Fitting a nanobody to a phage gp6-like head-tail connector protein

This site on the phage gp6-like head-tail connector protein from Bacillales posed a mixed chemical problem. Helical leucines and isoleucines lay among charged side chains and beside a loop with exposed backbone, so a binder had to cover greasy surface without stranding polar groups.

Target sequence: MDLELLKGFLRIDGSEDDEILAALITSAKNKMLRAGVPEPKDEGSKAQYDIAIMMQVKLEYDPLTGIEIDRLNKAITGTILQLREYGGERDSDIQSSKDIP

Starting nanobody: EVQLVESGGGVVQPGGSLRLSCAASGFSLSDFAVYWYRQAAGIERELIASIRLFGLISYVDSVKGRFTISRDNSENTMYLQMNSLRAEDTGLYYCAALNTGGYPDISELYKLYWGQGTLVTVSS

The two are predicted to dock like this:
């Protein structure tokens, strides 16, 4: 994930915390892996994955209210569950019926 | 069972000091971000101090230089040292801990745990 994209998401203008932000990205990727979500290769899943990384970094970097933490946690958890479902099915999907409404 | 229990609240004169403690049980505090919030009567709960991952520490401006957040992972306890107390510091003080990776279960990831609160009254 691009550090400048993360800094835009966090509304950071300087570079004083670049080393901390890079470490937070690495930590978030490790947490995704422990949650059963390796970094995806396809563009759609990668975009969701990167958003989950940025939300995790925001949770750990910004001094947030309890309401903000709860909201981010629900978004992160939902994204992880969705990525686990897609990742598990994509490699072994032989079923003719797709997940279509 | 995961619990946070605050202690150390009480009545103190303006200019005095108090040290709040928040003991954690059922989990190791070392992998958690830690927070102190306060709530004055009729006002929303305010974040006043935090220790986040990589030792990031933040304070609200009204307590900077007067309050110090700390933790002792060997005692599984976080602290708030409050000096130079003022009448406007009166309120319920809550500790909170954010699970930043202490559990592998997704339902516990980034879960925010709350204590019951301890009352601080600053009055002459």
């Amino acid at each position: 994930m691009d550090l400048e994209l993360l800094k835009g998401f966090l509304r950071i203008d300087g570079s004083e915390d670049d080393e901390i932000l890079a470490a937070l990205i690495t930590s978030a990727k490790n947490k995704m892996l422990r949650a059963g979500v390796p970094e995806p290769k396809d563009e759609g899943s990668k975009a969701q994955y990167d958003i989950a990384i940025m939300m995790q970094v925001k949770l750990e970097y910004d001094p947030l209210t309890g309401i903000e933490i709860d909201r981010l946690n629900k978004a992160i958890t939902g994204t992880i569950l969705q990525l686990r479902e897609y990742g598990g099915e994509r490699d072994s999907d032989i079923q003719s019926s797709k997940d279509i409404p | 069972e995961v619990q946070l229990v605050e202690s150390g609240g009480g009545v103190v004169q303006p200019g005095g000091s108090l040290r709040l403690s928040c003991a954690a049980s059922g989990f190791s505090l070392s992998d958690f971000a830690v927070y102190w919030y306060r709530q004055a009567a009729g006002i929303e709960r305010e974040l006043i101090a935090s220790i986040r991952l990589f030792g990031l520490i933040s304070y609200v401006d009204s307590v900077k230089g007067r309050f110090t957040i700390s933790r002792d992972n060997s005692e599984n306890t976080m602290y708030l040292q409050m000096n130079s107390l003022r009448a406007e510091d009166t309120g319920l003080y809550y500790c909170a801990a954010l699970n930043t990776g202490g559990y592998p279960d997704i339902s516990e990831l980034y879960k925010l745990y709350w204590g019951q609160g301890t009352l601080v009254t600053v009055s002459s």

None of these nanobodies was made or assayed, so all structures and binding effects are predictions. Numbering runs sequentially along each chain, without an antibody scheme. Each mutation was made in the incumbent, meaning the best nanobody so far.

The first design changed leucine 56 to tyrosine in CDR2, and predicted binding was greatly reduced. Leu56 had rested against the target's Ile20 and Tyr61. The variant had no reliable bound structure, so crowding by the larger ring was only a possible explanation.

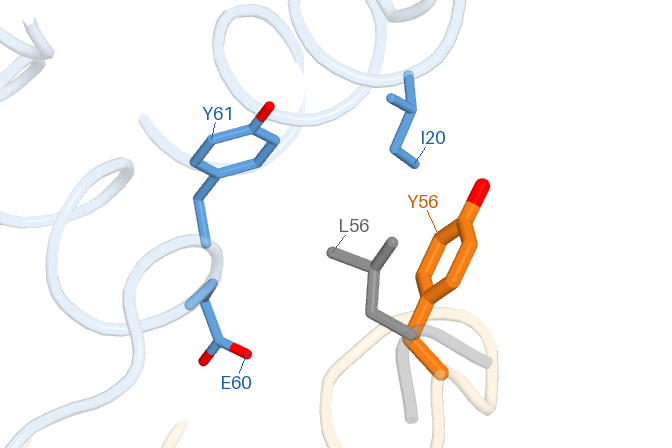
Leucine 56 to tyrosine, with the old side chain gray, the new one orange, and target Ile20, Glu60 and Tyr61 blue. These views use one predicted model apiece and draw its polar contacts as dashes; the description keeps to bonds found in a majority of the models.

Mutating tyrosine 110 to tryptophan in CDR3 was predicted to weaken binding severely. Tyr110 had hydrogen-bonded to target Gln56 and Glu60 while touching Leu59, Asn73 and Ile76. Tryptophan is bulkier and lacks the hydroxyl, which may be why no convincing complex emerged.

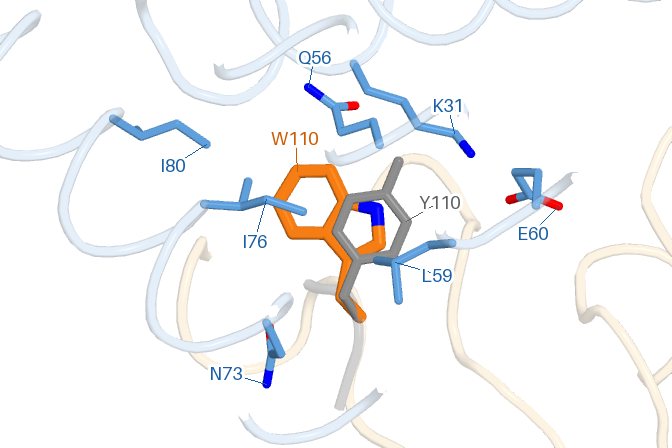
Tyrosine 110 to tryptophan among target Gln56, Leu59, Glu60, Asn73 and Ile76.

Changing arginine 52 to glycine in CDR2 sharply reduced predicted binding. Arg52 had hydrogen-bonded to the backbone of target Glu60 and Tyr61 and lain against Asp62. Glycine offers no side chain for this acidic stretch, and the variant could not be placed confidently.

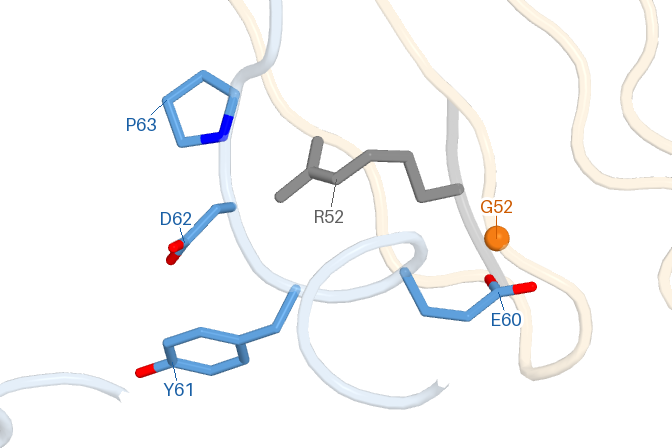
Arginine 52 to glycine beside target Glu60, Tyr61, Asp62 and Pro63.

Pairing leucine 109 to glutamine with tyrosine 110 to histidine left predicted binding far weaker, with no dependable placement. Leu109 had only grazed target Asn73 and Ile80. The shorter histidine might not reach Tyr110's hydrogen-bond partners, but the two mutations' effects could not be separated.

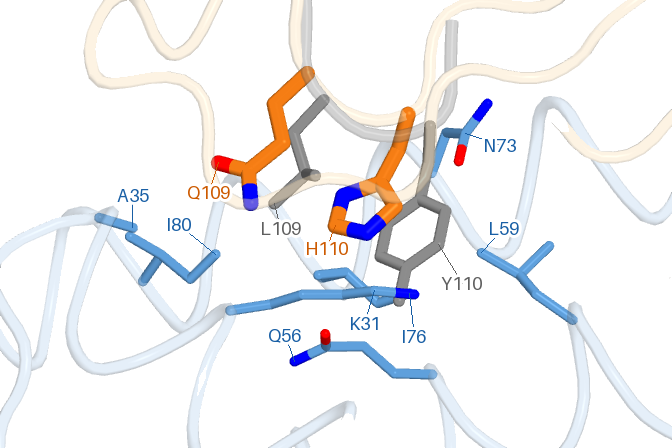
Leucine 109 to glutamine and tyrosine 110 to histidine near target Gln56, Asn73 and Ile80.

Threonine 100 to proline, in CDR3, was predicted to weaken binding greatly. Thr100 had touched target Glu60 and made a backbone hydrogen bond to Lys31. Proline removes the amide hydrogen and restricts the backbone, so it may have distorted this stretch, though the bound structure was uncertain.

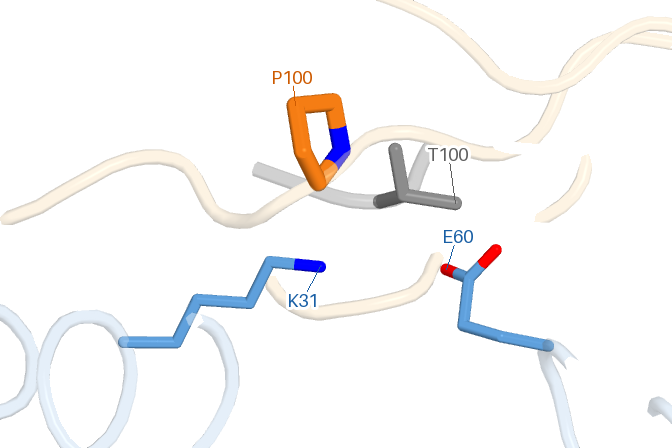
Threonine 100 to proline beside target Lys31 and Glu60.

Proline 104 to leucine, also in CDR3, improved predicted binding and became the incumbent. Pro104 had just brushed target Arg34, and leucine made no lasting contact. However, the binder's Tyr103 now settled against Arg34, while its Arg52 lost packing with target Glu60. The benefit was probably indirect, with the loop adjusting once freed of proline.

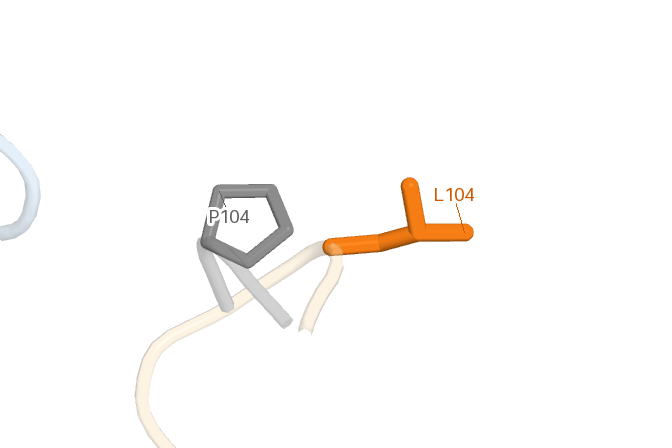
Proline 104 to leucine, with no target residue near enough to draw.

With arginine 52 to tryptophan, predicted binding fell steeply and the complex was poorly defined. Arg52 had still been hydrogen-bonding to the backbone of target Glu60 and Tyr61. Since both tiny and bulky replacements failed, arginine's reach and multiple hydrogen-bond donors likely mattered more than its volume.

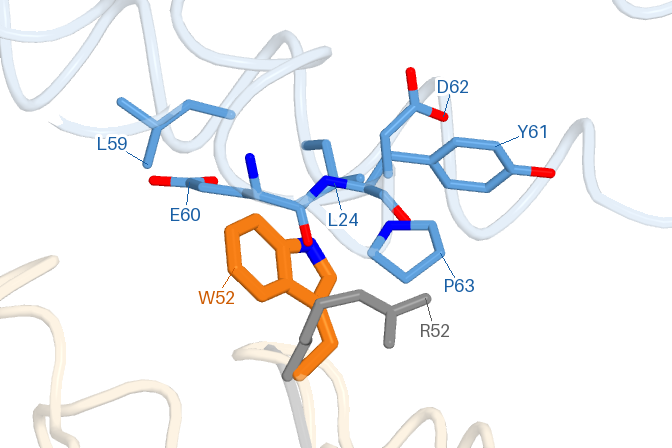
Arginine 52 to tryptophan, overlaid on the earlier design's pose, near target Glu60, Tyr61 and Asp62.

Glycine 101 to lysine, in CDR3, was predicted to weaken binding. The incumbent's Gly101 backbone had hydrogen-bonded to target Arg34, whereas lysine held no stable contact. A side chain may have disfavored the required backbone shape, and a positive charge near arginine was unlikely to help.

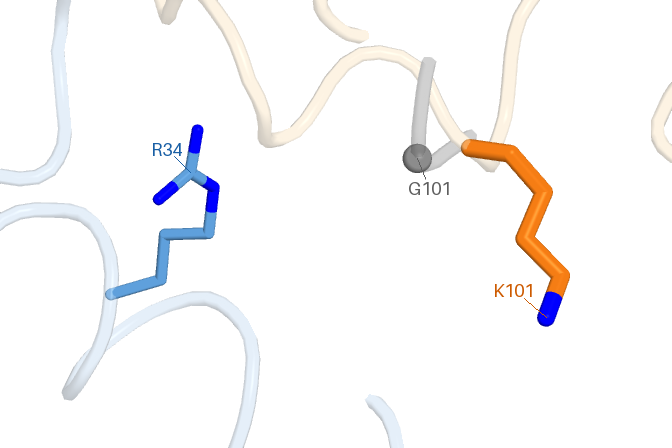
Glycine 101 to lysine near target Arg34.

Changing tyrosine 35 to tryptophan in CDR1 greatly reduced predicted binding and left no trustworthy complex. Tyr35 had only lightly touched target Leu59 and Ile69 in the incumbent, so its contacts did not explain a loss this large.

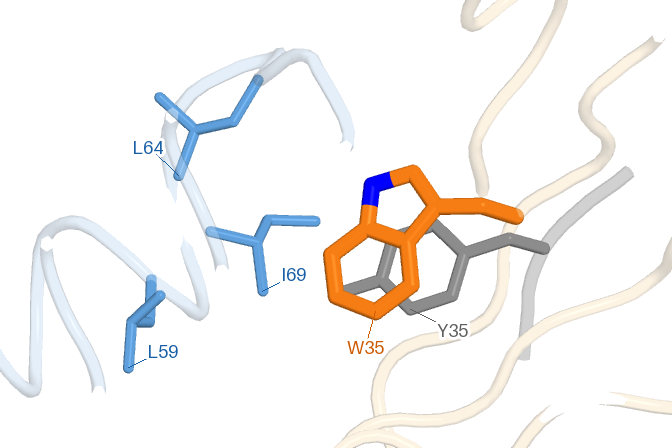
Tyrosine 35 to tryptophan beside target Leu59, Leu64 and Ile69.

For glycine 101 to tyrosine, predicted binding was far weaker. Glycine's backbone bond to target Arg34 gave way to an unresolved binding arrangement. Together with the lysine result, this suggested that the position needed glycine's small size or flexibility.

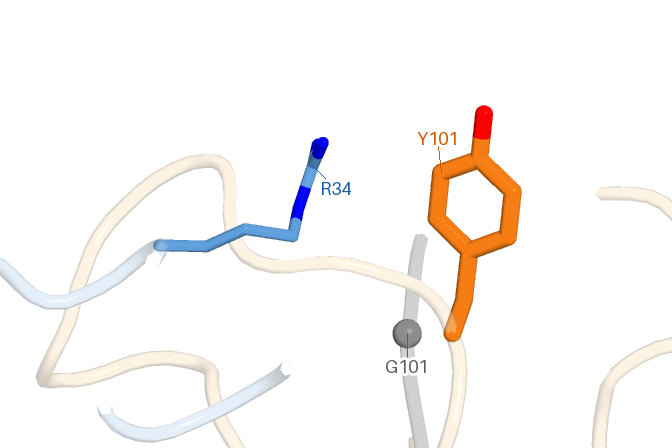
Glycine 101 to tyrosine near target Arg34.

Tyrosine 110 to alanine was predicted to weaken binding drastically. A methyl group can neither hydrogen-bond to target Gln56 and Glu60 nor span Leu59, Asn73 and Ile76 as the ring had, which plausibly explained the lack of a credible complex.

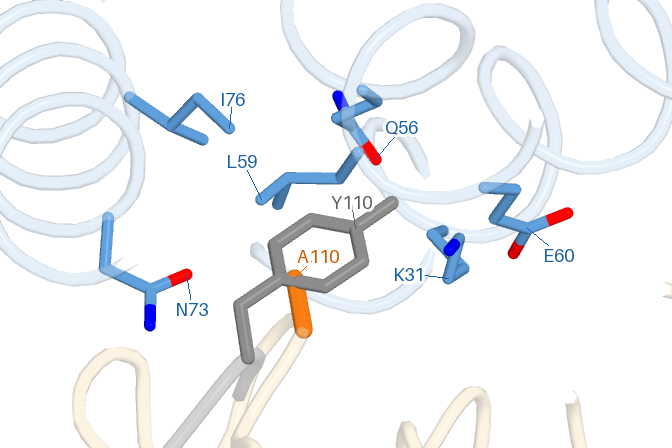
Tyrosine 110 to alanine among target Gln56, Leu59, Glu60, Asn73 and Ile76.

Mutating tyrosine 103 to aspartate in CDR3 reduced predicted binding. Tyrosine had lain against target Arg34, but aspartate found no steady partner despite its complementary charge. The binder's Leu56 regained contact with target Ile20 without making up the loss. Arg34 seemed better served by a broad ring than by a short acid.

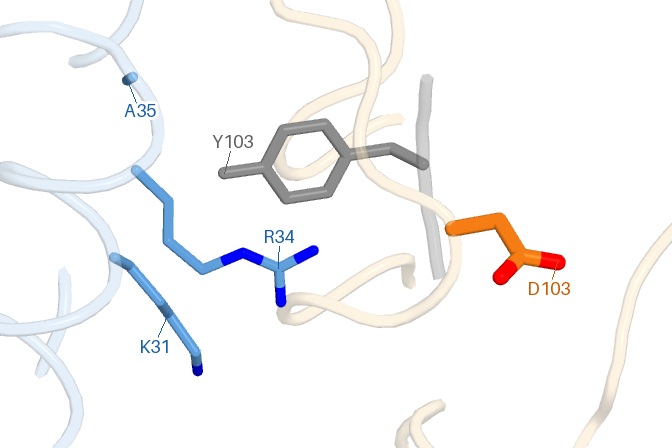
Tyrosine 103 to aspartate near target Lys31, Arg34 and Ala35.

Alanine 33 to isoleucine in CDR1, together with threonine 100 to isoleucine, was predicted to strengthen binding, and both were carried forward. Both isoleucines touched target Glu60, which neither predecessor steadily did in the incumbent, and position 100 kept its backbone bond to target Lys31. The binder's Leu47 and Leu56 picked up target Leu64 and Ile20, respectively, and its Tyr110 regained a backbone bond to Asn73, although its Arg52 lost the bond to Glu60. Fuller packing probably helped, but neither mutation could be credited alone.

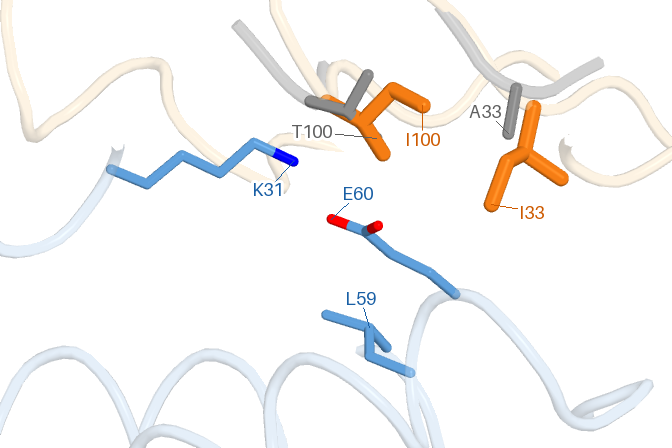
Alanine 33 to isoleucine and threonine 100 to isoleucine beside target Lys31, Leu59 and Glu60.

Tyrosine 110 to threonine cut predicted binding heavily, leaving the nanobody's placement in doubt. Threonine kept a hydroxyl, but presumably too near the backbone to reach target Gln56 and Glu60, and it had no ring to cover Leu59 and Ile76.

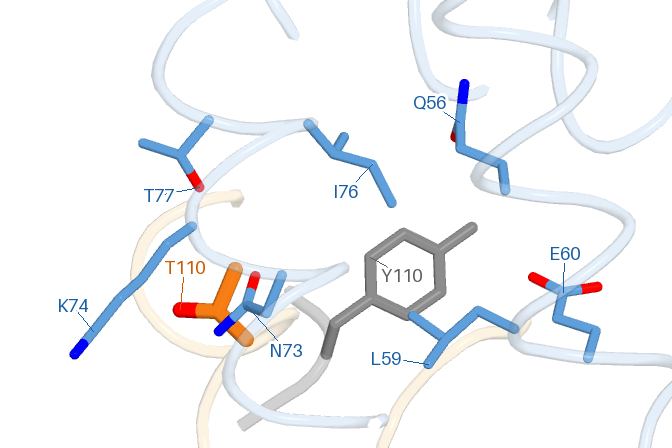
Tyrosine 110 to threonine, overlaid on the earlier design's pose, near target Gln56, Leu59, Glu60 and Ile76.

With leucine 53 to valine in CDR2, predicted binding improved, giving a new incumbent. Valine kept leucine's contact with target Leu24 and added Glu60, while the binder's Leu56 let go of target Ile20. The shorter, branched side chain apparently fitted this spot better.

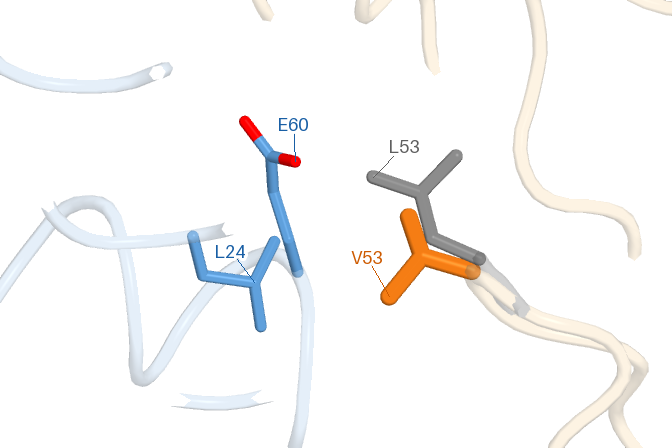
Leucine 53 to valine beside target Leu24 and Glu60.

Valine 53 to glutamate was predicted to weaken binding. Glutamate gained a hydrogen bond to target Ser27 and a salt bridge to Lys31, but gave up valine's packing and put a negative charge near Glu60. The binder's Arg52 also lost target Asp62 and Pro63, though its Leu56 and Tyr110 gained Ile20 and Lys31, respectively. Repulsion and lost packing likely outweighed the new polar bonds.

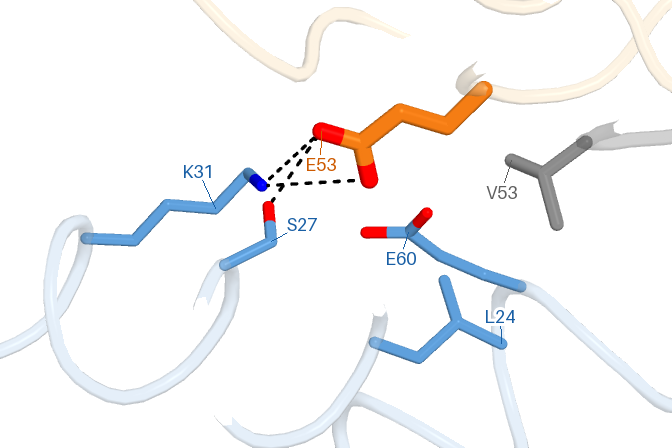
Valine 53 to glutamate among target Leu24, Ser27, Lys31 and Glu60.

The best design overall carried alanine 33 to isoleucine, leucine 53 to valine, threonine 100 to isoleucine and proline 104 to leucine. Its predicted binding was greatly improved over the start, and its interface was modelled with confidence.

Final nanobody: EVQLVESGGGVVQPGGSLRLSCAASGFSLSDFIVYWYRQAAGIERELIASIRVFGLISYVDSVKGRFTISRDNSENTMYLQMNSLRAEDTGLYYCAALNIGGYLDISELYKLYWGQGTLVTVSS

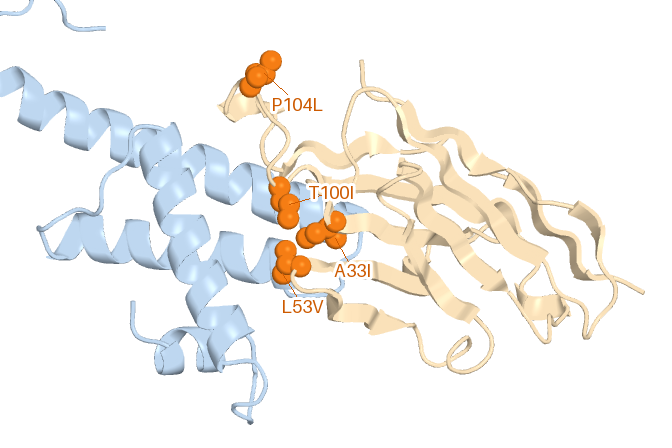
The final complex, with the target pale blue, the nanobody pale orange and the mutated side chains as orange spheres.

The predictions favored a binder with two polar anchors: Tyr110, whose ring and hydroxyl suited target Gln56, Leu59 and Glu60, and Arg52, which reached the target's backbone at Tyr61. Around them they favored compact hydrophobic residues, with Val53 and the Ile33 and Ile100 pair against target Glu60, and Leu56 against target Tyr61. Near target Arg34 they preferred glycine at 101, tyrosine at 103 and leucine over proline at 104. The binder's Phe54 covered target Ile20, Ala23 and Leu24, and framework Tyr37 and Leu47 held the target loop from Pro63 to Thr65, though none of these three was varied.

The predictions argued against replacing either anchor, putting larger aromatics at 35 or 56, placing proline at 100 or adding a side chain at 101. They also disfavored acids at 53 and 103, even with a positive target residue nearby.